# Residue replacements in an antibody Fv against a DUF721 domain-containing protein

Target, a DUF721 domain-containing protein from Candidatus Kerfeldbacteria (residues unprefixed): MTIQKIGNLLEGAIKRAGIQQKLTAAQIIQDFKNIAVETWGRQVLERVKPRYLRGGVLTIQVKDSVYAAELKLKEKKIVKIINSKYNKAAIKSLRFQIR

Starting Fv (heavy chain H:, light chain L:, each numbered sequentially): VH: QVQLPESGPRLVKPSETLSLTCSVSGESINSSAYFWTWIRQHPGKGLEWIGNIYYNGITDYSPSLKTRLTISIDTSKNQFYLRLNSATAADTAVYYCARIPFFFLKRGSDELLDHVWGQGTTVTVSS VL: DIVMTQSPLSLPVTPGEPASISCRSSQSSDSDYEFEELDWYLQKPGQSPQLLIYLVSNRASGVPDRFSGSGSGTYFTLKISRVEAEDVGVYYCMQELDDTKTFGQGTKVEIK

Modelled complex:
């Protein structure tokens, strides 16, 4: 196996790992949306928008402080529920940005 | 209309397992909007929370009961269950199942999600 | 374990007069949040408990405005501005901390 072939295989593995992280993050965002929609109805997604997962922190944009307060009250439970679908601590915490 | 009838043996011998079923009717138990909860009321005393289960099987247990306690859910039967091992006279109570909303505040609708309780079933632990 | 202590445990009342029930937690919340998980339940004679007040001060659906809740930290109060005959029963406070729910002992409200 040449050095060039090893480099090509490594590049492919890095690309697949990056795609898998994006798919996992997208699924986690959808899991959060499902919890919110089941409780507050579909319209809640106009006021509560999960934006991205970075370093185990799910960042959620929230239109007003009432939603942020209730989500903070249930943060540990939400994290536990979402992580139950993954064999690891996919989320460590939630972070809220109020617009 | 949602109803949560409790069922199971009314008399349990000491050291045996207390087992109850909550049968959910009028909606699916397979919902991320609610916790499915067991609460008991001792004779002449107040309410005691036992534990709850989420539709995906995640549980929270009362610390005082945790070592003897199992709560489980079967979404295909629309039921959840209470199992309390090594029963003693202190476990004599009226047992309620309940549906408790995950969130209290409702912003996408004008209605608060309802707390729903079963009618309660009396279990006596005695020889 | 958290202990929730209610006072009084028995409250005889005359219809039309005010009533007040207190609930004290053995542990205060560490939260900087505006909301605390402190609820009030009413169990009328022969009935299952029903939610009365949630998050300290919010009335549940269908609860008359004569009921109000207040408090923070370790001390909470339920007030009935004018007691009616239908208000008899046992009142419980309940607090959730660290995924554990704890009820107070109950306050029996009855007509004198």
């Amino acid at each position: 196996m040449t050095i060039q072939k090893i480099g090509n295989l490594l590049e492919g593995a890095i690309k697949r790992a990056g795609i898998q992280q994006k798919l996992t993050a997208a699924q986690i965002i959808q899991d959060f949306k499902n919890i919110a929609v089941e409780t507050w109805g579909r319209q809640v997604l106009e006021r509560v928008k999960p934006r991205y997962l970075r370093g185990g922190v799910l960042t959620i944009q929230v239109k007003d402080s009432v939603y942020a307060a209730e989500l903070k009250l249930k943060e540990k439970k939400i994290v536990k529920i979402i992580n139950s679908k993954y064999n690891k601590a996919a989320i460590k915490s939630l972070r809220f940005q109020i617009r | 209309q949602v109803q949560l009838p409790e069922s199971g043996p009314r008399l349990v011998k000491p050291s045996e397992t207390l087992s109850l079923t909550c049968s959910v009717s009028g909606e699916s138990i397979n919902s991320s909007a609610y916790f499915w909860t067991w609460i008991r009321q001792h004779p002449g005393k107040g309410l005691e929370w036992i534990g709850n289960i989420y539709y995906n099987g995640i549980t929270d247990y009362s610390p005082s009961l945790k070592t003897r306690l199992t709560i489980s859910i079967d979404t295909s039967k629309n039921q959840f269950y209470l199992r309390l091992n090594s029963a003693t006279a202190a476990d004599t109570a009226v047992y309620y199942c309940a549906r408790i909303p995950f969130f209290f505040l409702k912003r996408g609708s004008d209605e608060l999600l309802d707390h729903v309780w079963g009618q309660g079933t009396t279990v006596t632990v005695s020889s | 374990d958290i202990v929730m202590t209610q006072s009084p445990l028995s409250l005889p009342v005359t219809p039309g007069e005010p009533a007040s029930i207190s609930c004290r937690s053995s542990q205060s919340s560490d939260s900087d949040y505006e909301f605390e998980e402190l609820d009030w339940y009413l169990q009328k004679p022969g009935q299952s408990p029903q939610l009365l007040i949630y998050l300290v001060s919010n009335r549940a659906s269908g609860v008359p405005d004569r009921f109000s809740g207040s408090g923070s930290g370790t001390y909470f109060t339920l007030k009935i501005s004018r007691v009616e005959a239908e208000d008899v029963g046992v009142y419980y406070c309940m607090q959730e901390l660290d995924d554990t729910k704890t009820f107070g002992q109950g306050t029996k409200v009855e007509i004198k």

All structures and effects on binding were computed, and none was tested experimentally.

## Trial 1: H:Phe103Tyr and H:Phe104Trp

In terms of binding the target, H:Phe103Tyr with H:Phe104Trp was predicted to leave the Fv on par with the starting design, which remained the current lead. In CDR-H3, H:Phe103 had packed into a largely hydrophobic patch formed by Ile35, Thr39, Trp40, Glu70, Leu71, Lys74 and Ile78. The more polar tyrosine only grazed Trp40 and Lys74. The pose shifted, and H:Trp104 gave up a backbone hydrogen bond to Glu70 while packing against Phe32, Ile35, Ala36, Trp40 and Ile78. The loop formed other backbone bonds to Glu70, but CDR-H1 lost contacts with Glu38. One aromatic residue appeared to compensate for the other.

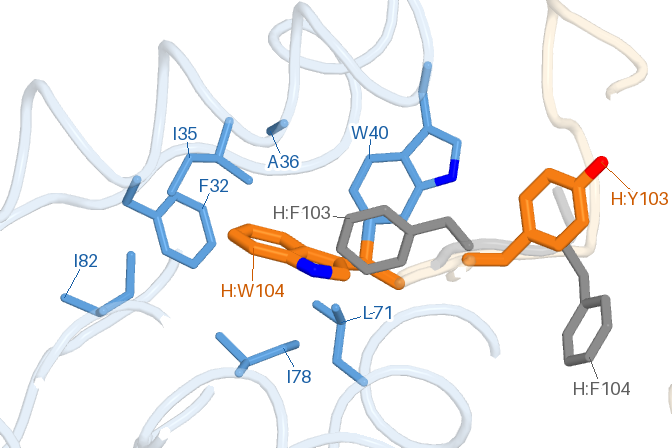
H:Phe103Tyr and H:Phe104Trp near Phe32, Ile35, Trp40 and Ile78, with the old binder laid onto the new pose, old side chains in gray, new ones in orange and target residues in blue. These views use one predicted model apiece and draw its polar contacts as dashes; the description keeps to bonds found in a majority of the models.

## Trial 2: H:Ser32Ala and H:Asn56Val

For H:Ser32Ala with H:Asn56Val, the predicted outcome was a gain of affinity, and both replacements were carried forward. In CDR-H1, alanine kept the serine's packing against Glu38 and added Ile35, a suitable partner for a methyl group. In CDR-H2, valine lost the asparagine's hydrogen bond to Ser84 and only brushed Ile81, Ser84 and Lys85. The added nonpolar contact may have outweighed that loss, although neither replacement was tested alone.

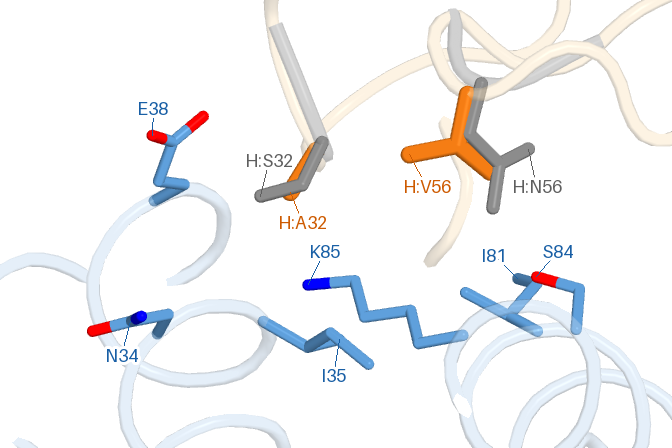
H:Ser32Ala and H:Asn56Val with target residues Ile35, Glu38, Ile81, Ser84 and Lys85.

## Trial 3: H:Phe103Leu and H:Arg107Lys

Relative to the current lead, H:Phe103Leu with H:Arg107Lys made the modeled interaction weaker, and the pair was dropped. Leucine stayed on the hydrophobic patch but no longer reached Leu71 or Ile78, and neighboring H:Phe102 lost its backbone hydrogen bond to Lys74. H:Arg107 had rested against Trp40, whereas lysine made only marginal contact with Trp40 and Tyr67. Less complete packing by the smaller side chains was a plausible cause.

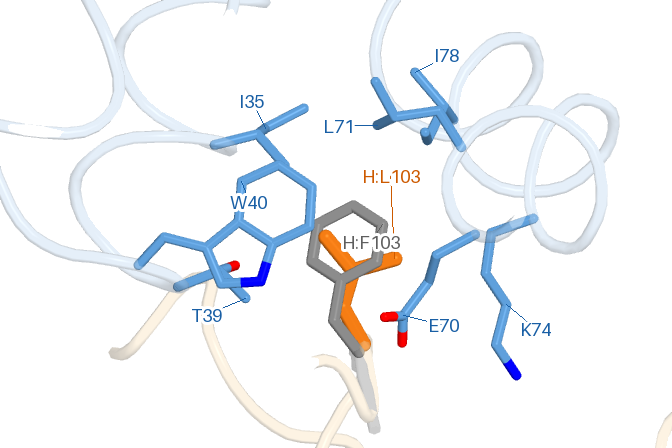
H:Phe103Leu with target residues Trp40, Leu71, Lys74 and Ile78.

## Trial 4: H:Phe102Tyr and L:Glu96Tyr

In predicted binding, H:Phe102Tyr with L:Glu96Tyr made the Fv far inferior to the current lead, and neither was kept. H:Phe102 had lain against Ile78, Ile81, Lys74 and Lys77, while L:Glu96 in CDR-L3 had formed a salt bridge with Lys77. The variant could not be placed reliably, so its contacts were unknown. A hydroxyl in nonpolar surroundings, the missing negative charge, or both could have been responsible.

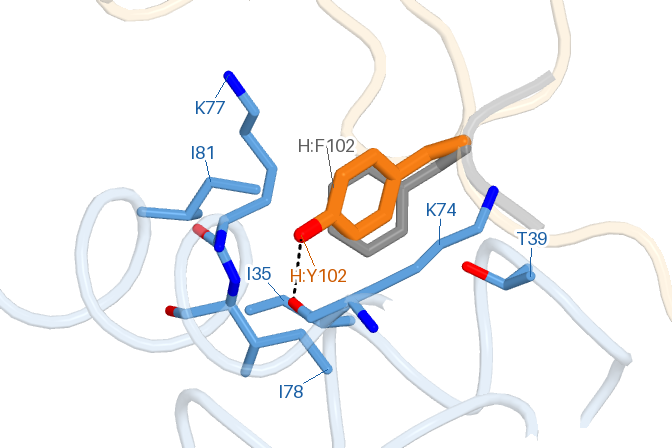
H:Phe102Tyr with target residues Lys74, Lys77, Ile78 and Ile81.

## Trial 5: H:Ser31Thr and H:Asp60Glu

The computed outcome of H:Ser31Thr with H:Asp60Glu was a gain of affinity, and this variant became the current lead. Threonine, like serine, made only glancing contact with Glu38. In CDR-H2, the longer glutamate formed a salt bridge with Lys77, where aspartate had paired with Lys80. H:Ala33 gained packing against Thr39, and H:Phe35 lost its packing against Lys77. The acid's extra reach may have helped, but these exchanges did not clearly explain the gain.

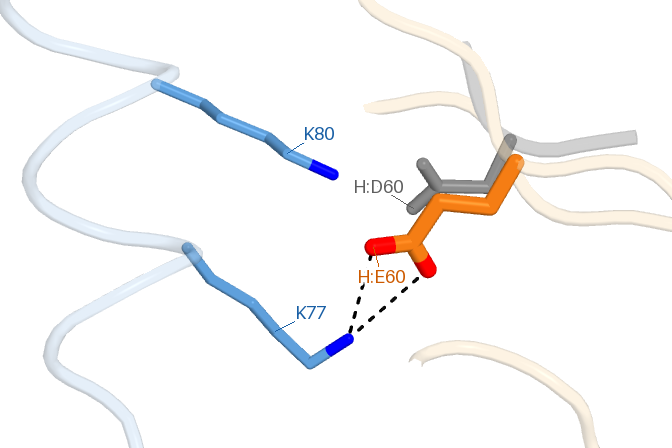
H:Asp60Glu with target residues Lys77 and Lys80.

## Trial 6: H:Phe104His and L:Phe35Pro

Compared with the current lead, H:Phe104His with L:Phe35Pro was predicted to strengthen the interaction, and both were adopted. H:Phe104 had engaged Glu70 through its backbone, and histidine preserved that hydrogen bond while placing a more polar ring near the acid. In CDR-L1, proline retained the phenylalanine's contact with Leu73 but not with Ala69. H:Ala33 also lost its packing against Thr39. No new contact accounted for the improvement, although a better polarity match or a stiffer light-chain loop might have contributed.

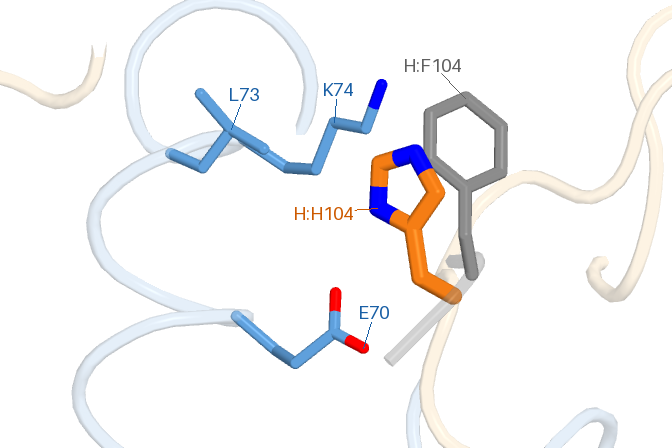
H:Phe104His with target residues Glu70, Leu73 and Lys74.

## Trial 7: H:Phe103Asn and L:Glu96Leu

As a binder, the variant carrying H:Phe103Asn and L:Glu96Leu was predicted to be far inferior to the current lead and was discarded. No dependable pose emerged. Asparagine was probably too small and polar to replace the ring against Trp40, Leu71 and Ile78, and leucine could not maintain the salt bridge with Lys77. The two effects could not be separated.

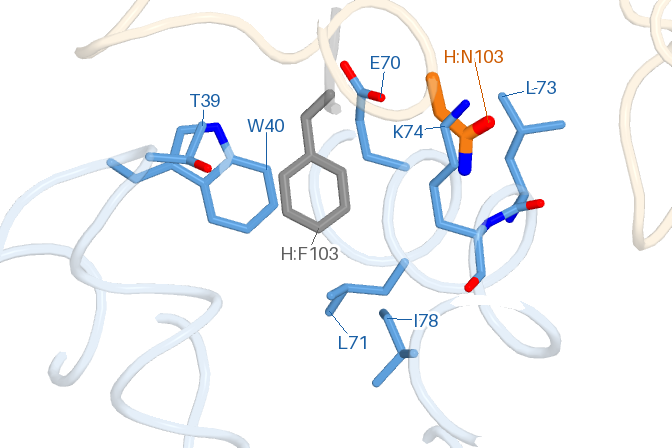
H:Phe103Asn, laid onto the earlier design's pose, with target residues Trp40, Leu71 and Ile78.

## Trial 8: H:Phe102Asp and L:Glu96Gln

For H:Phe102Asp with L:Glu96Gln, the predicted outcome was a large loss of affinity, and the current lead stood. The variant's position on the target was again uncertain. Despite the nearby lysines, aspartate was likely a poor substitute for a ring that had covered Ile78 and Ile81, since burying a charge is costly. Glutamine preserved the size of L:Glu96 but removed the charge that had complemented Lys77.

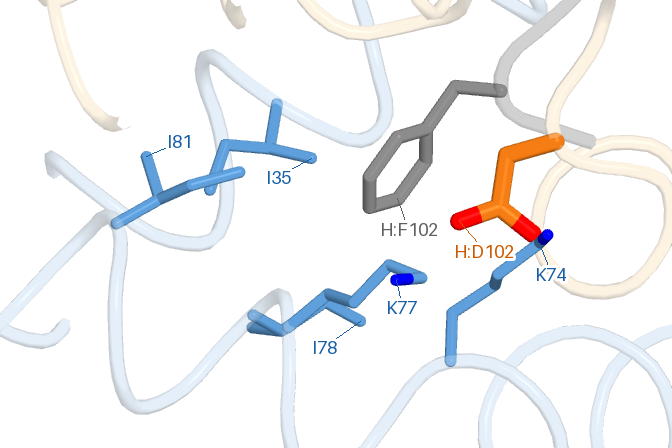
H:Phe102Asp, laid onto the earlier design's pose, with target residues Lys74, Lys77, Ile78 and Ile81.

## Trial 9: H:Phe103Leu and H:Arg107Leu

Relative to the current lead, H:Phe103Leu with H:Arg107Leu made the computed interaction much weaker, and neither was retained. As in trial 3, H:Leu103 fell short of Leu71 and Ile78, and the backbone bond from H:Phe102 to Lys74 disappeared. H:Leu107 packed against Tyr67, whereas arginine had contacted Trp40. The recurring losses suggested that leucine underfilled the patch, although both trials also altered H:Arg107.

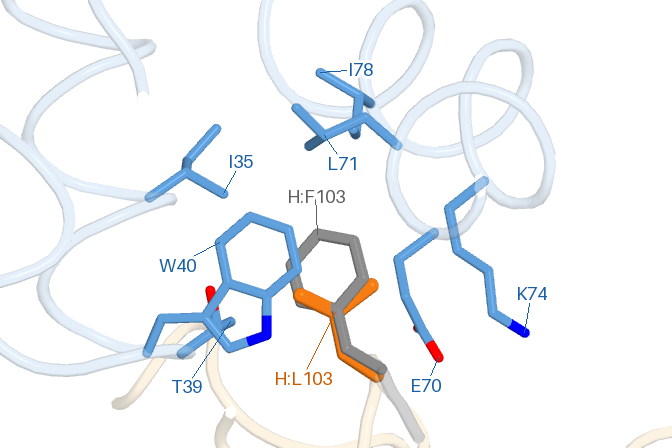
H:Phe103Leu with target residues Thr39, Trp40, Leu71, Lys74 and Ile78.

## Trial 10: H:Thr31Ile and L:Glu37Val

In terms of modeled binding, H:Thr31Ile with L:Glu37Val left the Fv far inferior to the current lead, so the pair was rejected. In the lead, H:Thr31 had by now formed a hydrogen bond to Glu38, whereas isoleucine, lacking a hydroxyl, could only pack there. L:Glu37 in CDR-L1 had packed against Leu73, which the shorter valine scarcely reached. L:Asp99 also lost its salt bridge with Lys80. The loss of polar contacts on both chains probably contributed.

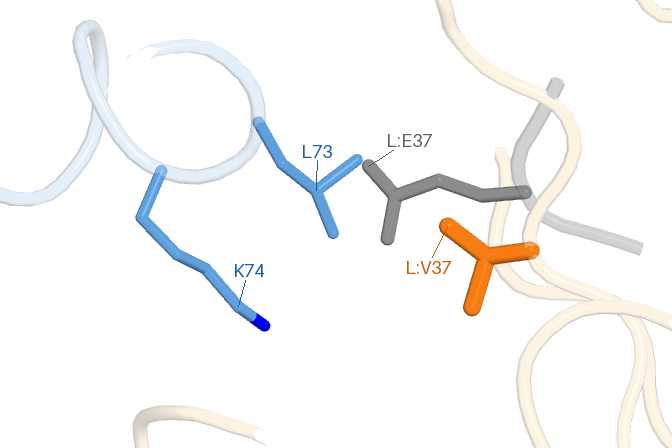
L:Glu37Val with target residues Leu73 and Lys74.

## Trial 11: H:Thr31His and H:Ala33Lys

The prediction for H:Thr31His with H:Ala33Lys was essentially no change in affinity, and the current lead was kept. Histidine lost the hydrogen bond to Glu38. Lysine, like the alanine before it, only skimmed Glu38 and Thr39 and formed no salt bridge. In CDR-H2, H:Tyr55 gained packing against Ile81 as H:Ile58 lost it against Ser84. The threonine's hydrogen bond therefore seemed dispensable here, and its loss alone was unlikely to explain trial 10.

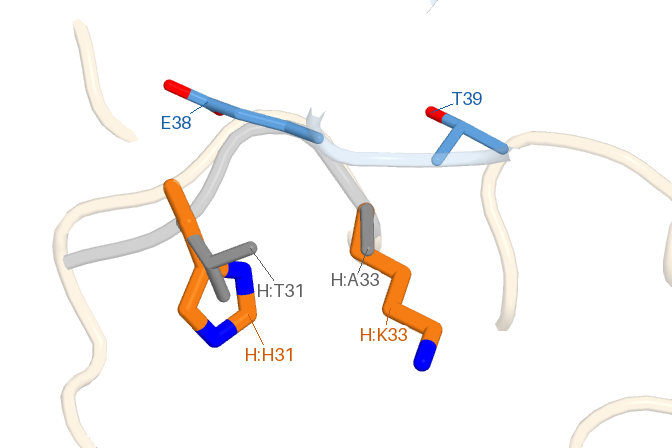
H:Thr31His and H:Ala33Lys with target residues Glu38 and Thr39.

## Trial 12: H:Tyr54Phe and H:Leu105Gly

Against the current lead, H:Tyr54Phe with H:Leu105Gly was predicted to weaken the interaction and was not carried forward. H:Phe54 kept the tyrosine's contact with Ile81 and added Lys77, and H:Phe35 gained packing against Lys74. However, H:Leu105 had packed against Glu70 and made backbone hydrogen bonds to Trp40 and Glu70, while glycine held no stable contact. Its flexibility may have loosened this stretch of CDR-H3 enough to outweigh the added packing.

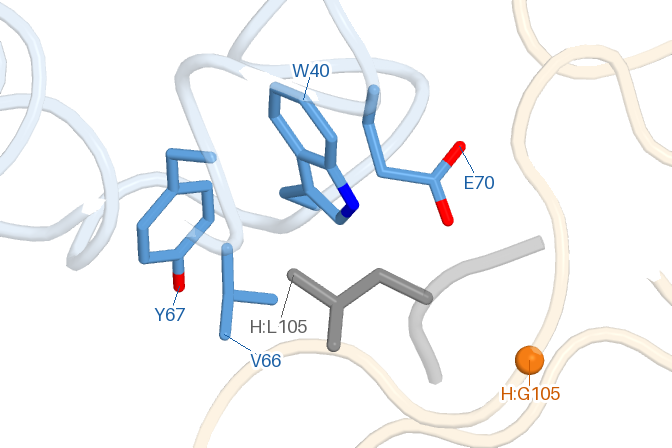
H:Leu105Gly with target residues Trp40, Val66, Tyr67 and Glu70.

## Trial 13: L:Leu55Ile and L:Asp99Thr

In expected binding, L:Leu55Ile with L:Asp99Thr made the Fv far inferior to the current lead, and both were dropped. Isoleucine in CDR-L2 packed against Leu73 as leucine had. In CDR-L3, L:Asp99 had formed salt bridges with Lys77 and Lys80, whereas neutral threonine merely grazed Lys77. The lost charge pairing was the likelier cause, and a new backbone hydrogen bond from H:Thr59 to Lys80 apparently did not offset it.

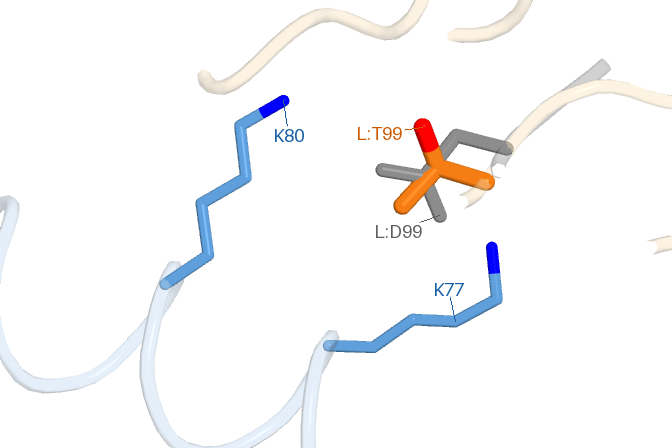
L:Asp99Thr with target residues Lys77 and Lys80.

## Trial 14: H:Leu105Glu and L:Glu96Asp

For H:Leu105Glu with L:Glu96Asp, the predicted outcome was a loss of affinity, leaving the current lead unchanged. H:Glu105 preserved the backbone bonds to Trp40 and Glu70 and added packing against Val66, but brought its negative charge close to Glu70. L:Asp96 lost the salt bridge with Lys77, presumably because it was too short. H:Arg107 lost its packing against Trp40, while H:Ala33 packed against Thr39 again. Both repulsion and insufficient reach were plausible causes.

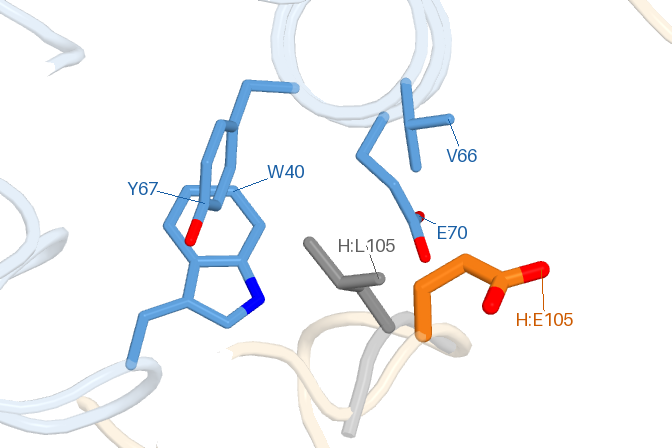
H:Leu105Glu with target residues Trp40, Val66, Tyr67 and Glu70.

## Trial 15: H:Arg107Ser

Relative to the current lead, H:Arg107Ser made the predicted interaction stronger and was adopted. The arginine's packing against Trp40 gave way to a backbone hydrogen bond to Tyr67. Because this replacement was made alone, the gain could be assigned to it. The small side chain may have let the loop's main chain settle closer to Tyr67, with which neither lysine nor leucine had formed such a bond.

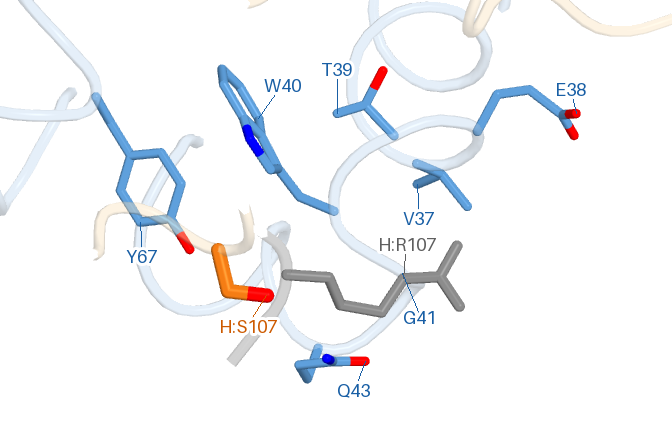
H:Arg107Ser with target residues Trp40, Gln43 and Tyr67.

## Final design and interface preferences

The best design combined H:Ser31Thr, H:Ser32Ala, H:Asn56Val, H:Asp60Glu, H:Phe104His, H:Arg107Ser and L:Phe35Pro. It was predicted to bind far better than the starting Fv, with a confidently modeled interface.

Final sequence: VH: QVQLPESGPRLVKPSETLSLTCSVSGESINTAAYFWTWIRQHPGKGLEWIGNIYYVGITEYSPSLKTRLTISIDTSKNQFYLRLNSATAADTAVYYCARIPFFHLKSGSDELLDHVWGQGTTVTVSS VL: DIVMTQSPLSLPVTPGEPASISCRSSQSSDSDYEPEELDWYLQKPGQSPQLLIYLVSNRASGVPDRFSGSGSGTYFTLKISRVEAEDVGVYYCMQELDDTKTFGQGTKVEIK

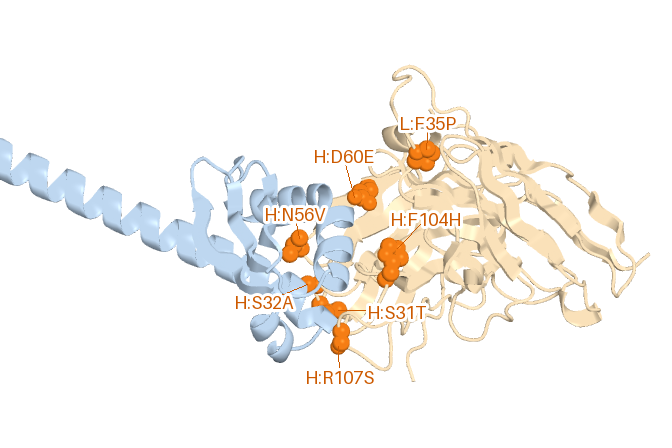
The final complex, with the target in pale blue, the binder in pale orange and side chains that differ from the start as orange spheres.

The predictions favored a hydrophobic center in which H:Phe102 and H:Phe103 covered the helical surface around Ile35, Trp40, Leu71, Ile78 and Ile81. Variants with smaller or more polar residues there, always paired with another replacement, fared worse except when a neighboring tryptophan took over the packing. Further along CDR-H3, H:His104, H:Leu105 and the small H:Ser107 supplied backbone hydrogen bonds to Trp40, Tyr67 and Glu70, and the histidine side chain also bonded to Glu70 in the final model.

Around this center, the predictions favored acids long enough to reach the target's lysines: H:Glu60 and L:Asp99 for Lys77 and Lys80, L:Glu96 for Lys77, and L:Glu37 for Lys74. Packing by H:Ala32 against Ile35, H:Tyr54 and H:Ile58 against Ile81, and L:Leu55 against Leu73 completed the site. Within the limits of paired replacements, the predictions argued against shrinking the central rings, neutralizing the light-chain acids, shortening L:Glu96, or replacing H:Leu105 with glycine or an acid beside Glu70.